# A nanobody against a bacterial DUF5615 domain-containing protein

Target sequence: MARLLVDMNLSSEWITLLQAAGHQAVHWSEVGDPRAPDTDLMRWALNNGYAIFTHDLDFGTMLALSGAHGPSVLQVRCLNVLPDAIGPLVLSLLMTYAAEIDQGALVVADERRERVRILPLNRQG

Starting nanobody (VHH): QVQLVESGGGLVQAGDSLRLSCAASGRTPGIIYAGWFRQALGKEREFVAVINWPNGKTYYTDSVKGRFTISRDNAKNTVYLQMNSLKPEDTAVYYCARTDQGYGKFPTKESQYDYWGQGTQVTVSS

A model of the two together, with the target as the first chain:
């Protein structure tokens, strides 16, 4: 079971699908300012023990630059990111990489491949 | 452990107003939605109103729109239901409920709520 904060650029319909599969999920519009910068989402997710589910490239970049150990990020790079289109893909990723997401990971996926990187992404330390 | 306690019910005349309160005992971190349901004699418990705790937005069943107002007081950990222009068909046991889960939209089904009060009777005579 994952705890997912769904970013504003993904449909709130994701909440129903994720919860039906046994995950906890909240859409950012339910707990935060819709106009908030990505750093606010990251801070909220970390403080509340959530992984971020997003279509946006910015979260992976922020993790790489900061060297942070969290929050985990599930980033989909699909053309169609509605639950009807990639629901099975996302549920499969959450099942397959549950341990990595729980510990701190960046998971980037599309319809053909995925990459999983354990946080922190910055090895300078 | 959370306990919800309703108060403010009673017997009133049609056209009167009542204000229900629902206080929570204990710590309730992470509450996202708080709502009111009601159950008339012989009927299923039905949704009345809900408030999103973080942002204050509200949603109401059609039969109470314009007459009922849900609100919350964060400092008192309390939810209110102001009921104006009461009608005999508003007669019911009123229950408050809360959930710390997201739903992507206002939760209007009783199965979506985790914490429940014991109920307070509201009786509206003609």
């Amino acid at each position: 079971m994952a705890r997912l904060l769904v970013d504003m650029n993904l449909s709130s319909e994701w909440i129903t699908l994720l919860q039906a599969a046994g995950h906890q999920a909240v859409h950012w519009s339910e707990v935060g300012d819709p106009r908030a910068p990505d750093t606010d989402l990251m801070r909220w997710a970390l403080n509340n023990g959530y992984a971020i589910f997003t279509h946006d490239l910015d979260f992976g970049t922020m993790l790489a630059l900061s060297g942070a150990h969290g929050p985990s990020v599930l980033q989909v790079r699909c053309l169609n990111v509605l639950p009807d289109a990639i629901g099975p893909l996302v549920l499969s990723l959450l099942m397959t990489y549950a341990a990595e997401i729980d510990q701190g990971a960046l998971v980037v996926a599309d319809e053909r491949r995925e990459r999983v990187r354990i946080l922190p992404l910055n090895r300078q330390g | 452990q959370v306990q919800l306690v309703e108060s403010g019910g009673g017997l009133v005349q049609a056209g009167d107003s009542l204000r229900l309160s629902c206080a929570a005992s204990g710590r309730t971190p992470g509450i996202i939605y708080a709502g009111w349901f009601r159950q008339a004699l012989g009927k299923e418990r039905e949704f009345v109103a809900v408030i999103n705790w973080p942002n204050g937005k509200t949603y109401y069943t059609d039969s109470v729109k314009g007459r009922f107002t849900i609100s919350r007081d964060n400092a008192k950990n309390t939810v209110y239901l102001q009921m104006n222009s009461l009608k005999p068909e508003d007669t019911a046991v009123y229950y408050c409920a809360r959930t710390d889960q997201g739903y992507g939209k206002f939760p209007t089904k009783e199965s979506q709520y985790d914490y429940w009060g014991q109920g307070t009777q509201v009786t509206v005579s003609s």

The site lay around the target's helical residues E30 and V31. Binder I32 (CDR1) and P54 (CDR2) rested against V31, while binder Y33 and N52 hydrogen-bonded to E30. The backbone of CDR3 residues G102, Y103 and G104 bonded to target S12, Q19 and E30.

Nothing was tested at the bench: all structures and binding effects were computed. Residues are numbered sequentially along each chain, without an antibody numbering scheme. Every mutation was in the binder, and each mutant was built on and compared with the best design so far, called the template.

## The loops around target E30

Upon N52→G, the complex was predicted to form more readily. This CDR2 asparagine had hydrogen-bonded to the backbone of target E30. Glycine made no lasting contact, but binder N55 took up that role, and binder G102 gained a backbone bond to target A25, although binder Y103 stopped packing against target Q19. Removing the side chain may have let the loops settle more favorably. This mutant became the template.

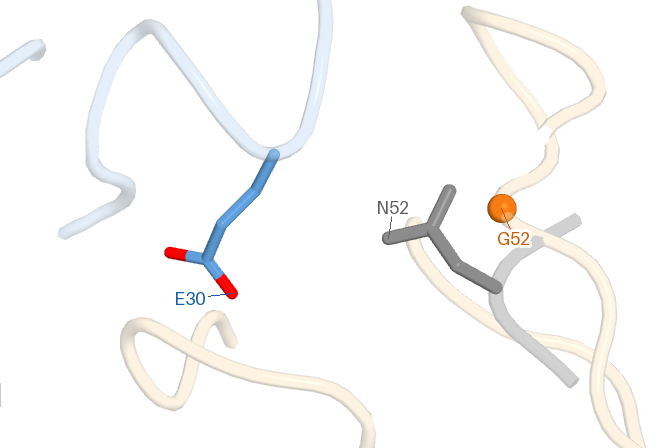
N52→G beside target E30, with the old side chain gray, the new one orange and target residues blue. These views use one predicted model apiece and draw its polar contacts as dashes; only those that persist from model to model count as bonds in the text.

For G102→T, the predicted outcome against the template was a large loss, with no reliable binding pose. The backbone of this CDR3 glycine had bonded to target Q19 and A25. Glycine allows close approach and unusual backbone angles, and a branched threonine probably hindered one or both.

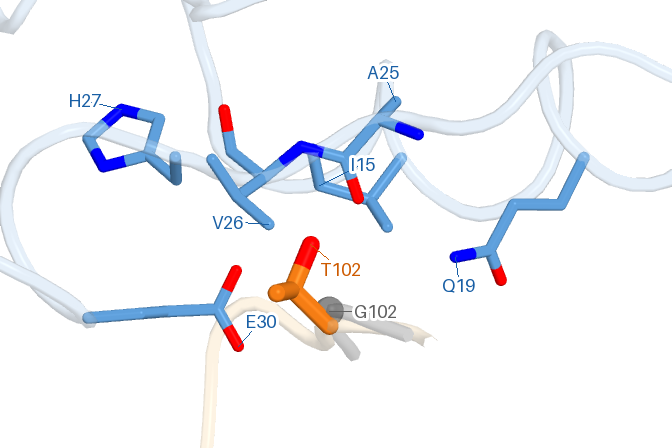
G102→T laid onto the template's pose, near target Q19, A25 and V26.

With Q101→R, G104→Y and D114→N together in CDR3, modelled binding appeared greatly diminished, and no convincing pose emerged. Binder Q101 had only grazed target Q19, and D114 had no steady contact, whereas G104 had bonded to target E30 through its backbone. Crowding by tyrosine was plausible, but the mutations were not separated.

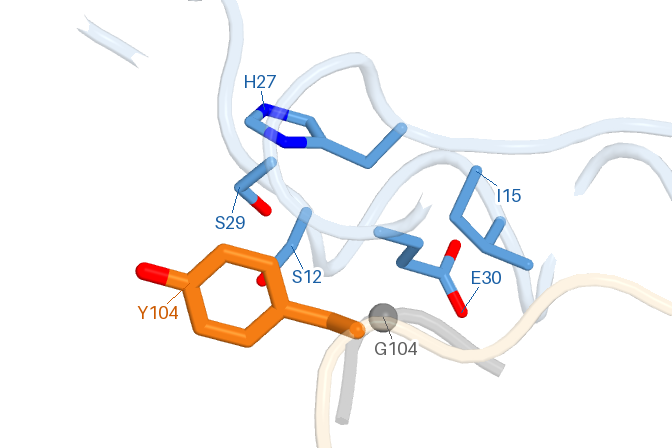
G104→Y laid onto the template's pose, near target S12, I15 and E30.

## CDR2, CDR3 and the surface around target V31

Upon P54→W, the modelled complex formed more readily. Proline had packed against target V31 alone; tryptophan kept that contact and also reached target W44 and N48. Its broad ring probably buried more of this partly nonpolar surface. The mutation was carried forward.

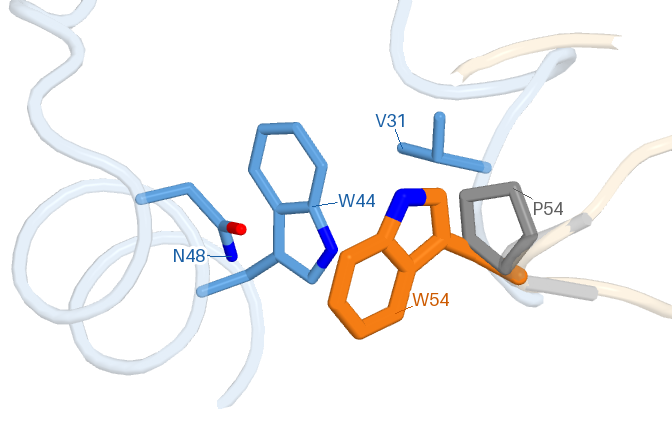
P54→W with target V31, W44 and N48.

The computed result of W54→F, K57→L and G102→K was a heavy loss, leaving the pose uncertain. Binder W54 had covered target V31, W44 and N48, while K57 had merely brushed target S29 and P34. The smaller ring may have covered less, but replacing G102, with its bonds to target Q19 and A25, could have been enough by itself.

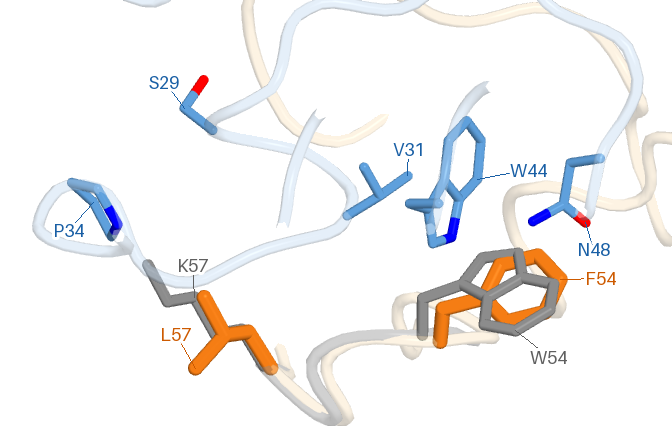
W54→F and K57→L laid onto the template's pose, near target V31, P34, W44 and N48.

## CDR3 along target Q19, A25 and E30

In the presence of D100→W, G102→D and G104→N, predicted binding fell sharply, and no dependable pose was found. Binder D100 had lain lightly against target Q24 and Y50. Both glycines had bonded through their backbones, so the new polar side chains may have obstructed existing bonds, though no single mutation could be blamed.

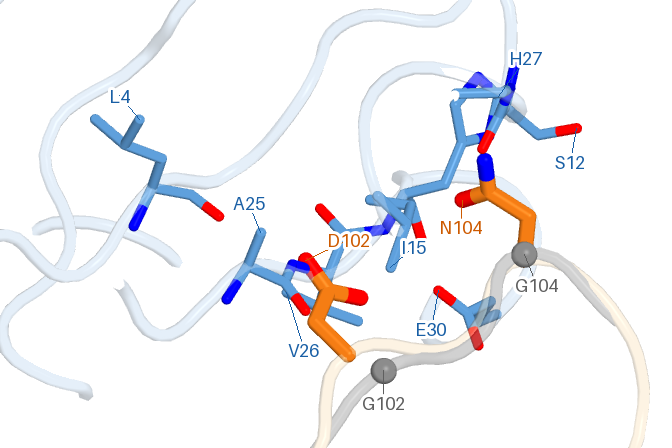
G102→D and G104→N laid onto the template's pose, near target S12, A25 and E30.

Upon G102→V, the complex was expected to form far less readily and could not be placed with confidence. Valine resembles threonine in shape but lacks its hydroxyl. Their shared result suggested that the backbone bonds to target Q19 and A25 depended on room or flexibility, whatever the side chain's polarity.

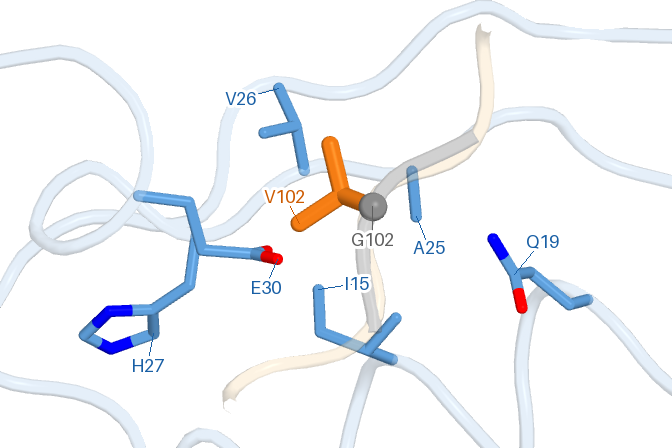
G102→V laid onto the template's pose, near target Q19, A25 and V26.

For G104→W alone, the prediction was a large loss, without a credible pose. Glycine had offered its backbone to target E30, and the bulkiest side chain probably prevented so close an approach. The residue that had helped in CDR2 did not suit this spot.

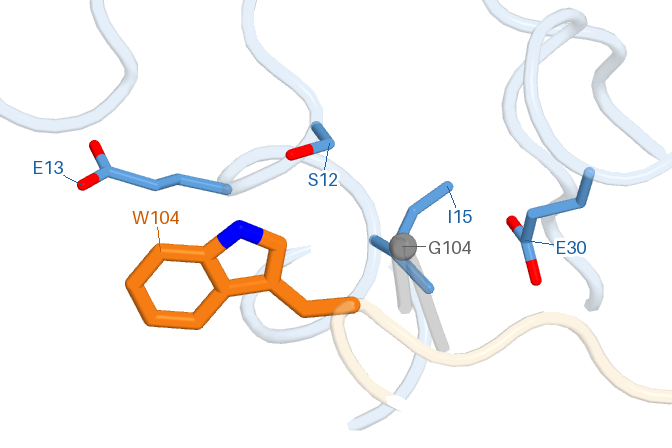
G104→W near target S12, E13, I15 and E30.

## CDR1 and CDR3 at target E30 and V31

With Y33→K, computed binding appeared much diminished, and the pose was unresolved. The CDR1 tyrosine had both packed against target E30 and hydrogen-bonded to it. Lysine might seem a natural partner for glutamate, but its charge apparently could not replace a rigid ring with a well-placed hydroxyl.

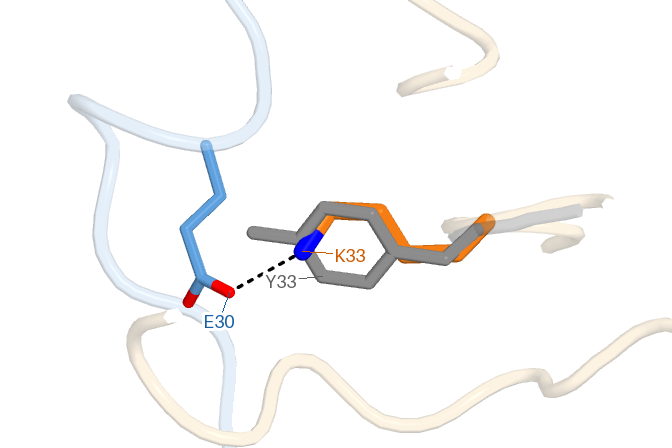
Y33→K beside target E30.

Upon I32→S, D100→S and Y103→F, the modelled complex formed much less readily, with no trustworthy pose. Binder I32 had packed against target V26, V31 and W44, a hydrophobic patch poorly matched to small, polar serine. That was the likeliest cause, though unproven, since binder D100 had been peripheral and Y103 had bonded to target E30 through its backbone, which phenylalanine shares.

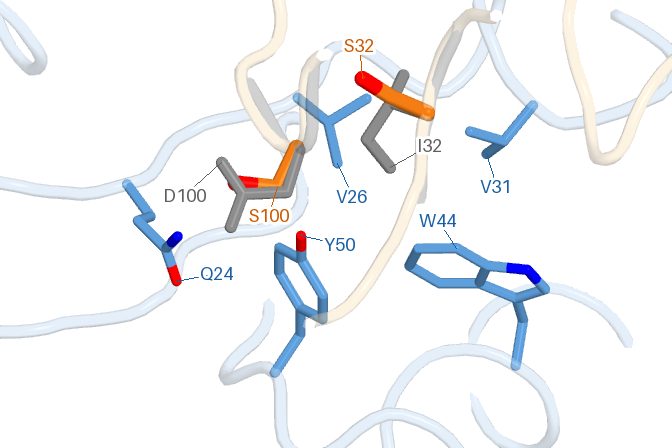
I32→S and D100→S laid onto the template's pose, near target V26, V31, W44 and Y50.

The predicted outcome for P29→S, Q101→R and Y103→W was a gain. Binder position 29 in CDR1 made no steady contact before or after. R101 still grazed target Q19 but no longer A25, and W103 kept the backbone bond to target E30. These contacts did not explain the gain, and no mutation could be credited alone. All three entered the template.

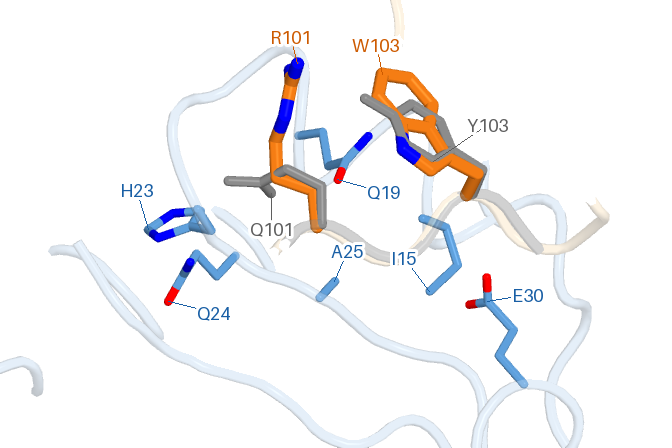
Y103→W and Q101→R near target Q19, A25 and E30.

## Binder positions 55 and 102

In the presence of N55→S, G102→R and G104→S, predicted binding appeared greatly diminished. Binder N55 had bonded to the backbone of target S29 and E30 and packed against V31, while the glycines had held target Q19, A25 and E30. The nanobody now adopted a different pose. Its S55 met target R3 and D102, its R102 bonded to the backbone of target Q103, G104 and L119, and its S104 had no stable partner. New contacts elsewhere evidently did not make up for leaving the original site.

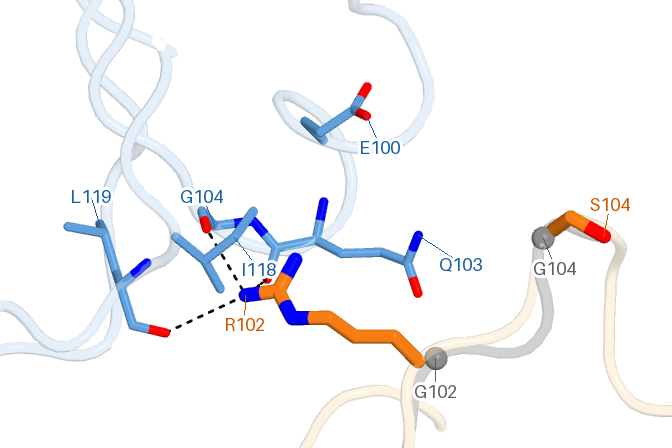
G102→R and G104→S, with the old binder laid onto the new pose, near target Q103, I118 and L119.

Upon N55→K alone, the complex was predicted to form far less readily. Lysine kept the bond to target S29 and the packing on V31, and added contacts with target G32, but lost the bond to the E30 backbone. Asparagine's short amide probably fitted that stretch better than a long, charged chain, although the contacts only partly explained so large a drop.

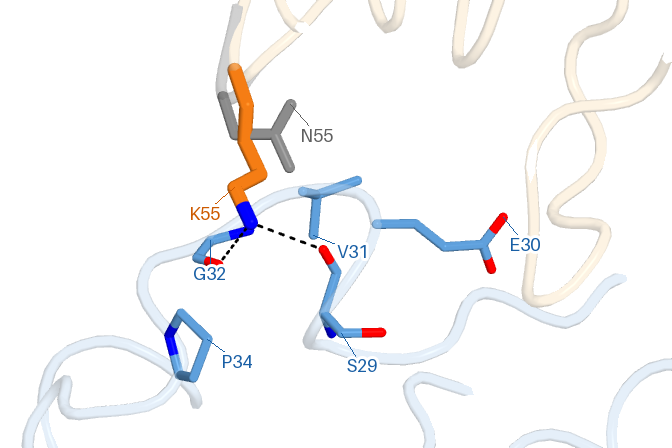
N55→K along target S29, E30, V31 and G32.

For G102→R by itself, the computed outcome was a severe loss, with no well-defined pose. Like threonine and valine, arginine probably disturbed the close backbone approach to target Q19 and A25. This mutation alone could have accounted for the preceding triple mutant's decline.

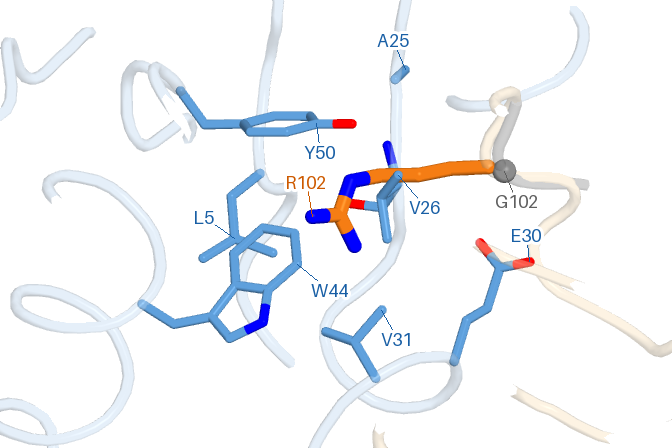
G102→R laid onto the template's pose, near target A25, V26 and E30.

## Beside target P34 and V26

With K57→I, modelled binding appeared essentially unaffected, and the template was kept. The CDR2 lysine had only skimmed target P34, and isoleucine made no lasting contact. This position at the rim seemed to contribute little.

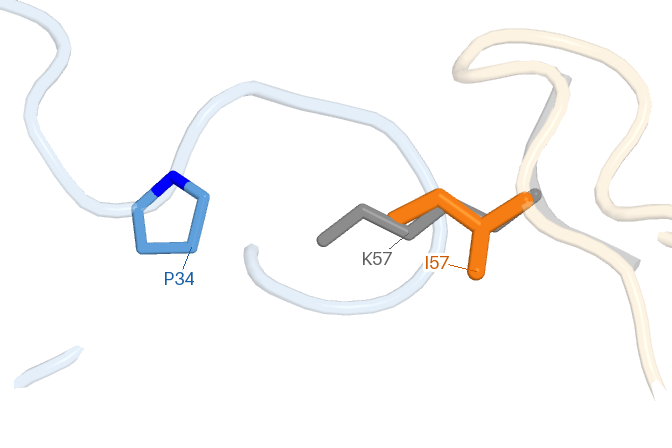
K57→I near target P34.

Upon I32→V, the complex was predicted to form less readily. Isoleucine had packed against target V26 and V31, whereas valine, one carbon smaller, retained only V26. Hydrophobic character alone was apparently insufficient without the reach to touch both.

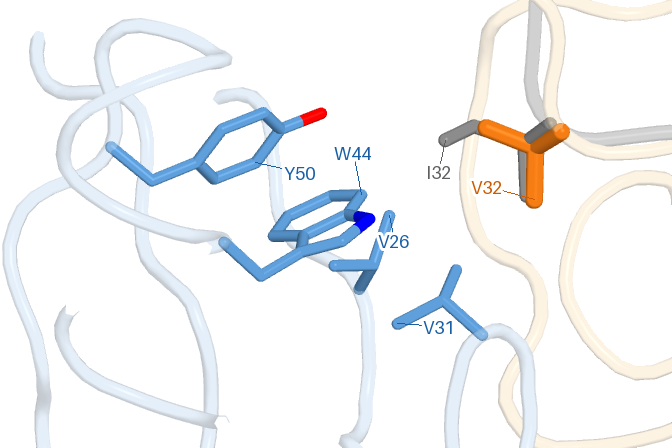
I32→V near target V26, V31 and W44.

## What the target wants from a binder

The best design overall carried P29→S, N52→G, P54→W, Q101→R and Y103→W. It had a confidently modelled interface and was predicted to bind far better than the starting nanobody.

Final sequence: QVQLVESGGGLVQAGDSLRLSCAASGRTSGIIYAGWFRQALGKEREFVAVIGWWNGKTYYTDSVKGRFTISRDNAKNTVYLQMNSLKPEDTAVYYCARTDRGWGKFPTKESQYDYWGQGTQVTVSS

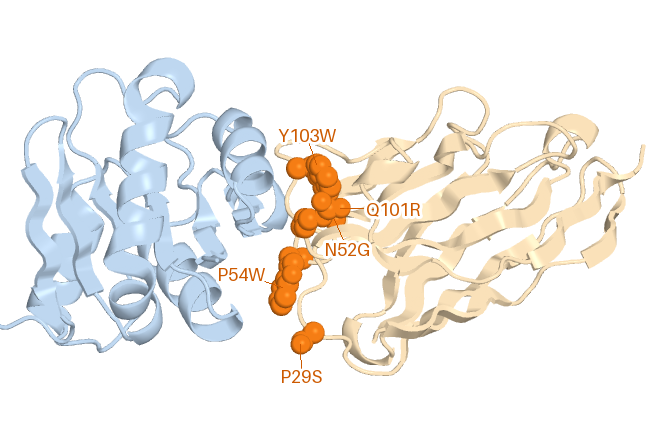
The final complex, with the target pale blue, the binder pale orange and side chains that differ from the start as orange spheres.

The predictions favored hydrophobic cover around target V31: isoleucine at binder position 32, spanning target V26 and V31, and tryptophan at 54, extending to target W44 and N48. Around target E30, they favored binder Y33 for packing and hydrogen bonding, and N55 for bonding to the target backbone, with glycine preferred to asparagine at 52.

In CDR3, the modelled interface relied on backbone hydrogen bonds to target Q19, A25 and E30, with glycines at binder positions 102 and 104 flanking an aromatic residue. Binder position 57 tolerated a change of chemistry. The predictions argued against adding side chains at 102 or 104, shortening I32, or replacing Y33 or N55 with lysine, even with an acidic target residue close by.